An arginine projecting from a helix marks this site on a transcriptional repressor from Anaerolineales, and several more arginines lie around it. The binder is an antibody Fv.

Target sequence: MEHPDYLRDRFRDEGRRLTTQRRLILEVLQNSERHLDVETLHERVRSRDPRVSLATIYRSLAILKDMGLVEEHSLGQEHAHYEAAQQAPHYHFICCACGRVIEFDSDLVGQAVQDFQRQYGASVTDTHLRLSGRCLQCRNLDKEQHNEA

Starting design: VH: EVQLQESGPSLVKPSQTLSLTCSVTGDSVTSSIWSWIRKFPGNKLEYMGYILPSGITYYHPSLKSRISITRDTSKNQHYLQLSSVTTEDTATYYCANSLDMYWGEGTLVTVSA VL: DIVLTQSPATLSVTPGDSVSLSCRASQSVDEDLHWYQQKSHESPRLLIKYVDILESGIPSRFSGSGSGTDFTLSINSVETEDFGMYFCQQNLNDPYTFGGGTKLEIK

Computed backbone of the complex, before any changes:
């Protein structure tokens, strides 16, 4: 079973193509601990695909920046630096009846993590929240089923 | 509206330097990849080189010893210089934005004694 | 250098015909293959970028397909304004290269 390719879908929705090189460039930035200038990014990308030109890096960064997938940092006359854009955490509700997925955010999850770290002296490196239950539509159908039964 | 306009001499003598200007309207000369492309008699296209937003240039290996691409941000222009021209450099010269993939109108340059 | 070979060199058709133009690369260009149209006394006009993405303002009768080394530009029901030269272009590897072109002309 193939994994969903949300990134490809996002490119398609914006009338753009997620090329092999664009995916590679984003992966290199996402795996970097610090933001990179274009020359360093180019060197790292070429270690995996030696065909990629510096111009391809610039074209790809322009598209990725326009889509909000990378951030550009400029320092006056010097070369710009790039990093993958930070995404806010997204949590999922999954309906047990129909399988509908609802994505949501909550600052309260972040606060709970902070409280745990403070109370127990821990450093949390990964946080997952998945809710399961019945969506509104399925709850309404359950009421109708019980009333007619 | 974005426009690219090539300008320069239409006739150049052999051994001279061909100098062309690309004037950019509606876009920034520092925020894209600016290229020069030429079309020879017989419809053969050659990608000559480009200048990146950083100012770094790339040149076709066959031209590297005689080509220069530069820019002037205050005039919003970029330039082609091709030294030591011969009759084989007769072509229509285009400037282009290689990031958004659009071209100027082109200018015919004839190299003739 | 990546060589792009276009065929046929000339394609003579009647308006209303549907046609396909071929571009074959000497090595993979992945998805970095673009199609341009050039009419007499005009600059090249981008038709299709990245194999199959139609440029804004280009009629839907144009379409592209292919991958890797073998690419096709299709024109469904050719119109009189479509006659001219068609070039493929790759920008994966420096130096960037163009195909030799296909001339689409009236029969």
């Amino acid at each position: 079973m193939e994994h969903p390719d949300y990134l490809r879908d996002r490119f398609r929705d914006e009338g753009r193509r997620l090329t092999t090189q664009r995916r590679l460039i984003l992966e290199v930035l996402q795996n970097s601990e610090r933001h990179l200038d274009v020359e360093t990014l180019h060197e790292r990308v070429r270690s995996r695909d030696p065909r990629v030109s510096l111009a391809t890096i610039y074209r790809s960064l322009a598209i990725l920046k326009d889509m909000g997938l990378v951030e550009e940092h400029s320092l006056g006359q010097e070369h710009a630096h790039y990093e993958a854009a930070q995404q806010a955490p997204h949590y999922h509700f999954i309906c047990c009846a129909c399988g509908r997925v609802i994505e949501f955010d909550s600052d309260l999850v972040g606060q709970a993590v902070q409280d745990f770290q403070r109370q127990y002296g821990a450093s949390v490196t990964d946080t997952h929240l998945r809710l399961s239950g019945r969506c509104l539509q399925c709850r309404n159908l359950d009421k109708e089923q019980h009333n007619e039964a | 509206e974005v426009q690219l306009q090539e300008s320069g001499p239409s006739l150049v003598k052999p051994s001279q330097t061909l100098s062309l200007t690309c004037s950019v309207t509606g876009d920034s000369v520092t925020s894209s990849i600016w290229s020069w492309i030429r079309k020879f008699p017989g419809n053969k296209l050659e990608y000559m080189g480009y200048i990146l937003p950083s100012g770094i240039t790339y040149y076709h290996p066959s031209l590297k010893s005689r080509i220069s691409i530069t820019r002037d941000t205050s005039k919003n222009q970029h330039y082609l210089q091709l030294s030591s021209v011969t009759t084989e450099d007769t072509a229509t010269y285009y400037c282009a934005n290689s990031l958004d993939m659009y071209w100027g109108e082109g200018t015919l340059v004839t190299v003739s004694a | 250098d990546i060589v792009l070979t276009q065929s046929p060199a000339t394609l003579s058709v009647t308006p209303g015909d549907s046609v396909s133009l071929s571009c074959r690369a000497s090595q993979s260009v992945d998805e970095d293959l673009h199609w341009y149209q050039q009419k007499s006394h005009e600059s090249p006009r981008l038709l299709i970028k990245y194999v199959d993405i139609l440029e804004s303002g280009i009629p839907s009768r144009f379409s592209g397909s292919g991958s890797g080394t073998d690419f096709t530009l299709s024109i469904n029901s050719v119109e009189t304004e479509d006659f001219g030269m068609y070039f493929c272009q790759q920008n994966l590897n420096d130096p960037y290269t163009f195909g030799g072109g296909t001339k689409l002309e009236i029969k």

All structures and effects described here are computational predictions, evaluated where the proteins meet, and none is measured. Numbering is sequential along each chain, and residues without a heavy-chain or light-chain label belong to the target. Each mutant is made from, and compared with, the best design so far, called the template.

Heavy-chain P53V replaces a CDR-H2 proline that rests against Tyr58. With this replacement, predicted binding goes down sharply. The mutant cannot be placed reliably on the target, so contacts offer no explanation, although a branched side chain may not suit this turn of the loop.

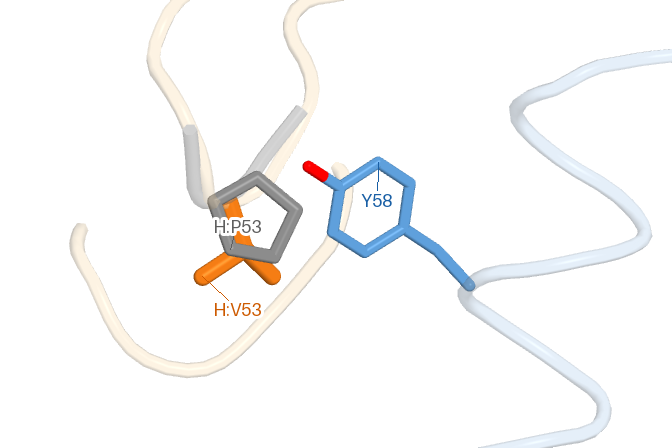
Heavy-chain P53V beside Tyr58, with the old side chain gray, the new one orange and target residues blue. Here and below, any dashes link polar atoms that lie close in one sampled model; the text goes by what most predictions agree on, which may be fewer bonds.

Heavy-chain I56R/light-chain D30I alters a CDR-H2 isoleucine touching Leu54 and a CDR-L1 aspartate that hydrogen-bonds to Gln21 and pairs with Arg51, close to the like-charged Asp49. Here the pair lowers modelled binding. No dependable binding geometry emerges. Losing a salt bridge and adding positive charge against a basic site could each contribute.

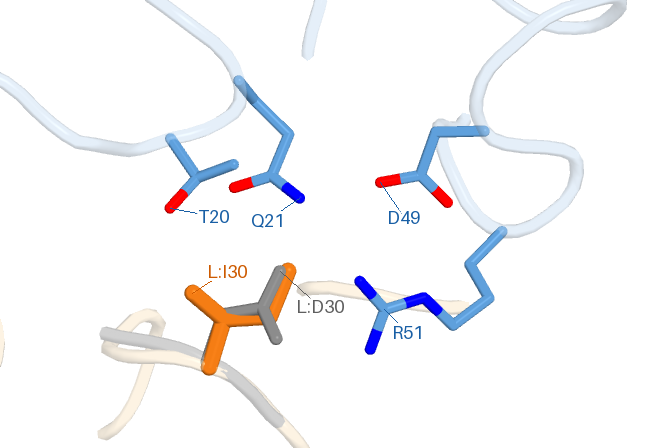
Light-chain D30I, laid onto the template's pose, with Thr20, Gln21, Asp49 and Arg51.

Heavy-chain P53G/light-chain D32Y changes the proline against Tyr58 and a CDR-L1 aspartate that only grazes Thr19, Gln21 and Thr56. In silico, the combination should raise affinity, and it becomes the template. The glycine backbone hydrogen-bonds to Tyr58, while the tyrosine lies against all three polar residues and bonds to Thr19. The heavy chain also gains contacts with Ala55 and Arg59. Either replacement could be responsible.

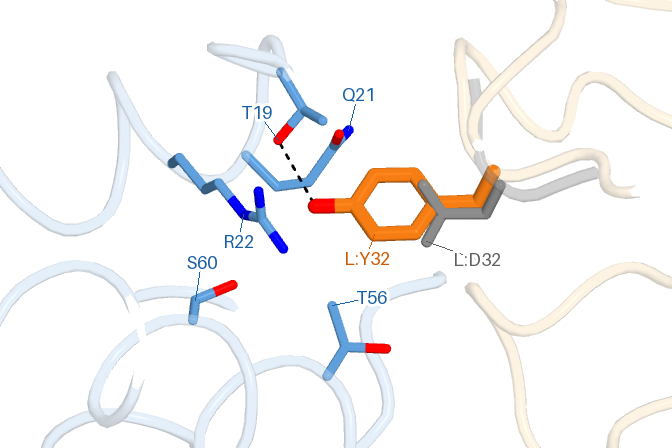
Light-chain D32Y with Thr19, Gln21 and Thr56.

Heavy-chain Y50V/light-chain Y50S removes two tyrosines. The first, in CDR-H2, bonds to the Ala55 backbone, and the second, in CDR-L2, touches Thr19 and bonds to Arg17 and Arg22. This mutant is predicted to underperform the template by a wide margin. Its placement is uncertain, but the short side chains probably leave gaps on both sides of the interface.

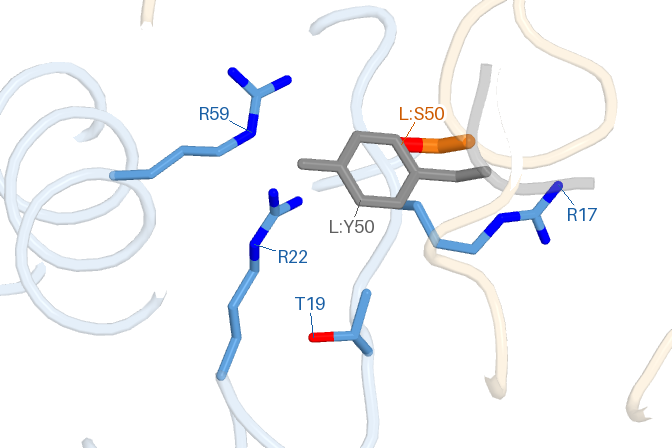
Light-chain Y50S with Arg17, Thr19, Arg22 and Arg59.

Heavy-chain G53F/light-chain Y50R replaces the glycine bonded to Tyr58 and the same CDR-L2 tyrosine beside Arg17 and Arg22. What it produces is much weaker computed binding, with no trustworthy complex. The phenylalanine may crowd its loop, and the new arginine may repel those of the target.

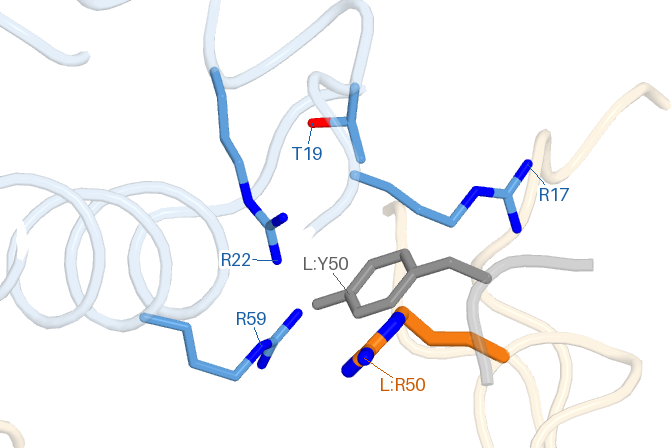
Light-chain Y50R with Arg17, Thr19, Arg22 and Arg59.

Light-chain N93L changes a CDR-L3 asparagine that leans on Arg51. Predicted binding falls steeply. There is no reliable structure to show why, but as the two side chains are similar in size, the polar amide may matter to the loop or its surroundings.

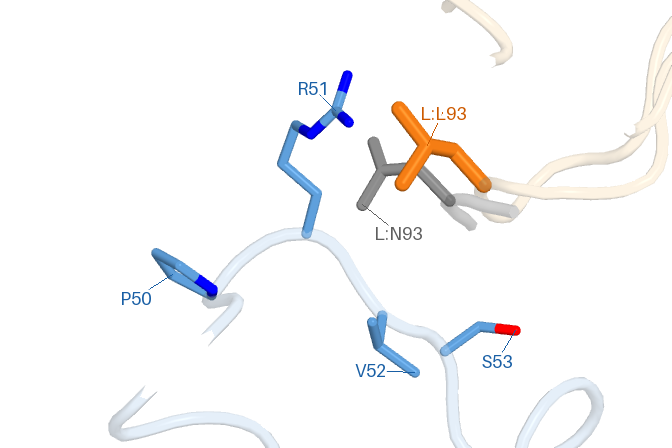
Light-chain N93L with Pro50, Arg51, Val52 and Ser53.

Light-chain Y50E acts on the tyrosine that contacts Arg17, Thr19 and Arg22. Here the replacement raises modelled binding and is carried forward. The glutamate keeps the backbone hydrogen bond to Arg17 and forms a salt bridge with Arg22. Charge pairing apparently outweighs the loss of hydrogen bonds between light-chain Glu31 and Thr20.

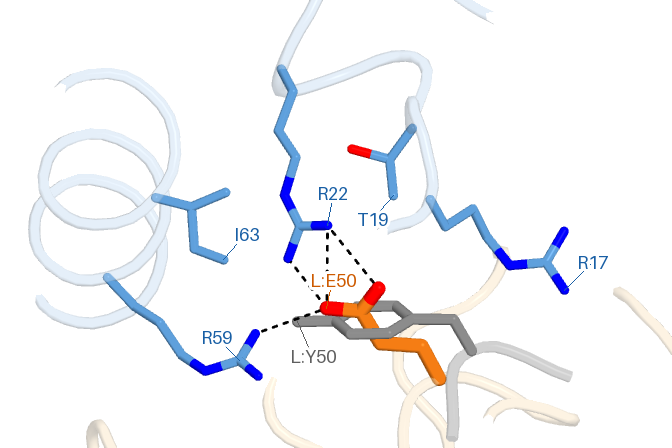
Light-chain Y50E with Arg17, Thr19, Arg22 and Arg59.

Heavy-chain I56L reshapes a side chain that now touches Glu39, Leu54 and His79. In silico, it should not appreciably alter affinity, and the template is retained. Leucine still meets Glu39 and Leu54, though not His79, suggesting that either aliphatic shape serves.

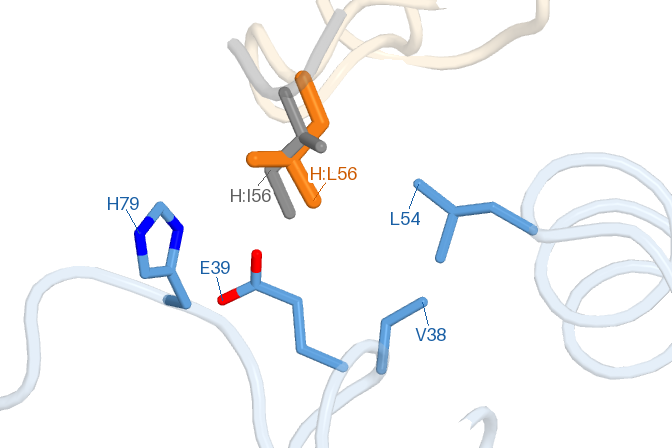
Heavy-chain I56L with Glu39, Leu54 and His79.

Light-chain Y32D restores aspartate in place of the tyrosine that covers Thr56 and bonds to Thr19 and Gln21. The mutant is expected to fall far short of the template. The aspartate forms a salt bridge with Arg59 but gives up the tyrosine's contacts. A charge seems poorly suited to this neutral polar patch, even with an arginine in reach.

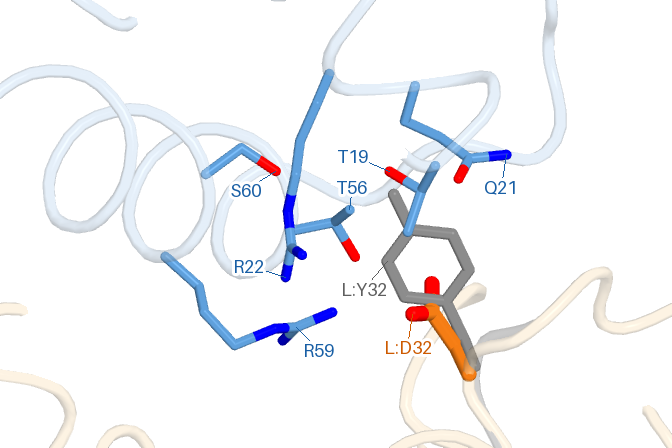
Light-chain Y32D with Thr19, Gln21, Thr56 and Arg59.

Light-chain Y32D/E50Y removes that same tyrosine from Thr19, Gln21 and Thr56, together with the glutamate paired with Arg22. The result is far weaker predicted binding. The restored tyrosine hydrogen-bonds to Arg22 and Arg59, but the aspartate scarcely reaches the target. Because the deficit persists without the glutamate, repulsion between these two light-chain acids is unlikely to be the aspartate's only problem.

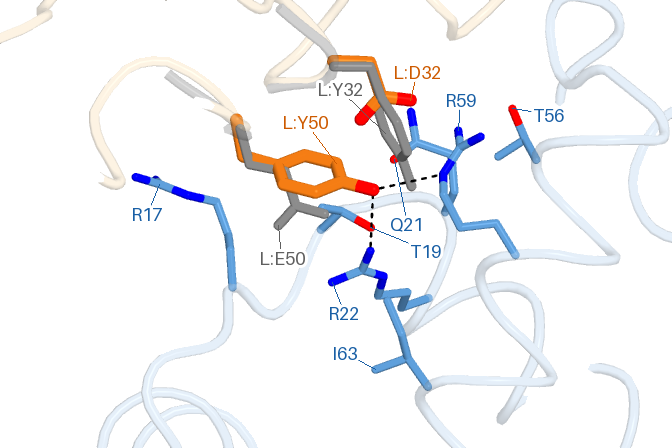
Light-chain Y32D/E50Y with Arg17, Thr19, Gln21, Arg22, Thr56 and Arg59.

Light-chain Y32N puts a small amide where the ring meets Thr19, Gln21 and Thr56. Computed binding goes up, and this mutant becomes the template. Asparagine keeps the hydrogen bond to Gln21, while light-chain Glu31 regains its bonds to Thr20 and light-chain Asp30 settles against that threonine. A compact, neutral side chain probably satisfies Gln21 while letting the loop approach, without the charge that aspartate brings.

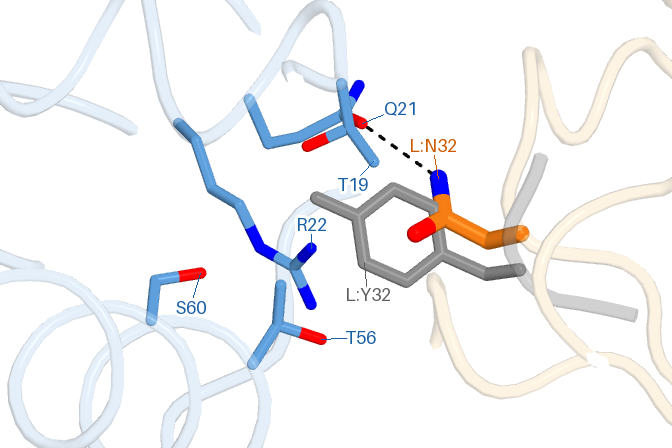
Light-chain Y32N with Thr19, Gln21 and Thr56.

Heavy-chain Y50V, now alone, removes the tyrosine that rests on Ala55 and bonds to its backbone. Here the replacement lowers predicted binding. Valine makes no lasting contact, and heavy-chain Ile33 and light-chain Tyr96 also lose touch with Ala55. New contacts with Ala62 and Gly15 apparently do not make up for the tyrosine's reach and hydroxyl.

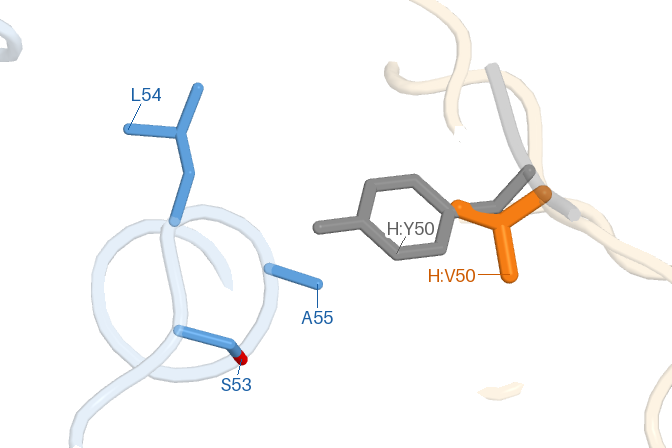
Heavy-chain Y50V with Ser53, Leu54 and Ala55.

Heavy-chain L52V/light-chain E50W alters a CDR-H2 leucine spanning Leu54, Ala55 and Tyr58, and the glutamate that engages Arg17, Thr19 and Arg22. In silico, this should lower affinity. Valine retains only Tyr58, while tryptophan spreads over Arg17, Thr19, Arg22 and Arg59 without a salt bridge. The cost may lie in reduced hydrophobic contact, lost charge pairing or both.

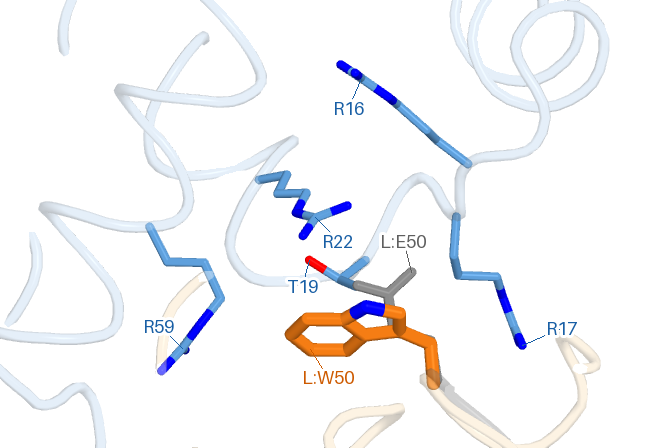
Light-chain E50W with Arg17, Thr19, Arg22 and Arg59.

Light-chain N32H/D94T replaces the asparagine bonded to Gln21 and a CDR-L3 aspartate lying against Ser53. The mutant is predicted to trail the template badly. With no well-defined complex, the contacts cannot explain the loss, and neither replacement can be singled out.

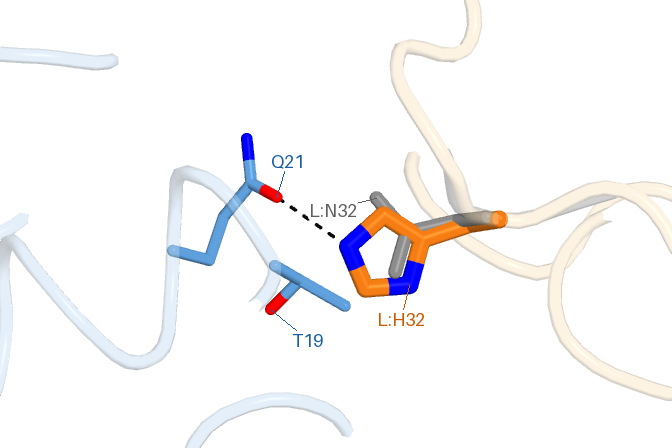
Light-chain N32H with Thr19 and Gln21.

Light-chain E50Y/Y96E changes the glutamate paired with Arg22 and a CDR-L3 tyrosine that touches Ala55 and hydrogen-bonds to Ser53, Thr56 and Arg59. What the exchange produces is tighter modelled binding, and both replacements are kept. Light-chain Glu96 forms a salt bridge with Arg59, which also gains a bond from the backbone of heavy-chain Ser98. Light-chain Tyr50 covers Arg17, Thr19 and Arg22 and bonds to both arginines. Since glutamate alone was preferred at light-chain position 50, the new salt bridge plausibly drives the gain, but no mutant isolates it.

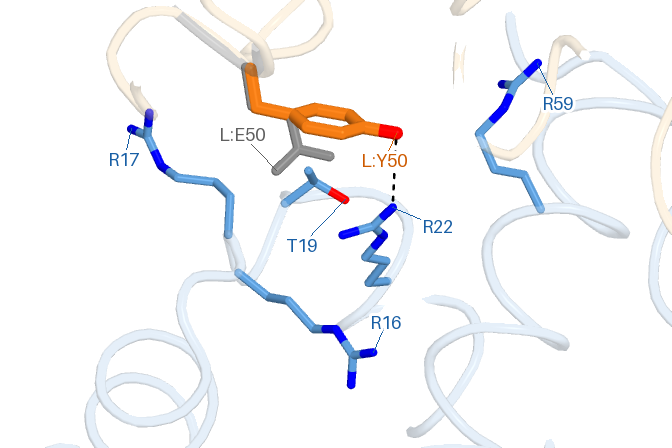
Light-chain E50Y with Arg17, Thr19, Arg22 and Arg59.

This mutant is the best design overall and is predicted to bind far better than the start, with a confidently modelled interface. It carries heavy-chain P53G and light-chain D32N/Y96E, light-chain position 50 having returned to tyrosine.

Final design: VH: EVQLQESGPSLVKPSQTLSLTCSVTGDSVTSSIWSWIRKFPGNKLEYMGYILGSGITYYHPSLKSRISITRDTSKNQHYLQLSSVTTEDTATYYCANSLDMYWGEGTLVTVSA VL: DIVLTQSPATLSVTPGDSVSLSCRASQSVDENLHWYQQKSHESPRLLIKYVDILESGIPSRFSGSGSGTDFTLSINSVETEDFGMYFCQQNLNDPETFGGGTKLEIK

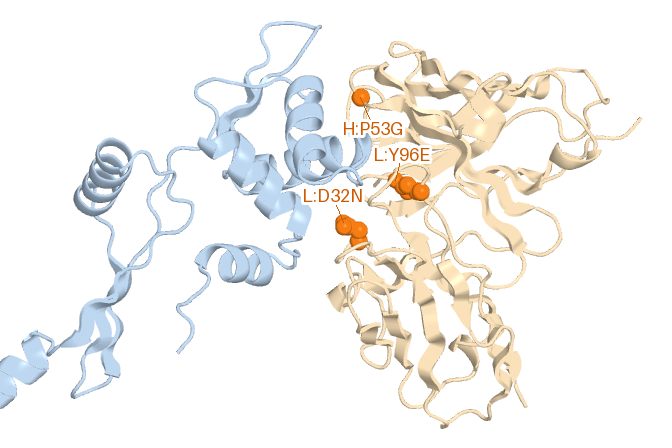
The final complex, with the target pale blue, the binder pale orange and side chains that differ from the start as orange spheres.

The predictions favor a binder that meets the target's arginines with well-placed acids: light-chain Asp30 for Arg51, light-chain Asp52 for Arg17 and light-chain Glu96 for Arg59. Light-chain position 50 is best served by a polar partner for Arg22, either glutamate or, alongside light-chain Glu96, tyrosine. Acid is not welcome everywhere, however. Facing Gln21, light-chain position 32 prefers asparagine, then tyrosine, and fares poorly with aspartate. Light-chain position 93 favors its asparagine over leucine beside Arg51.

Over Leu54, Ala55 and Tyr58, the favored surface is largely hydrophobic, made up of heavy-chain Ile33, heavy-chain Tyr50 with its bond to the target backbone, heavy-chain Leu52, and isoleucine or leucine at heavy-chain position 56. The predictions argue against shortening heavy-chain Tyr50 and against valine at heavy-chain position 53, where glycine or proline fits. Less certainly, because the evidence comes from paired replacements, they also disfavor a large ring at that position and added arginines facing this already basic site.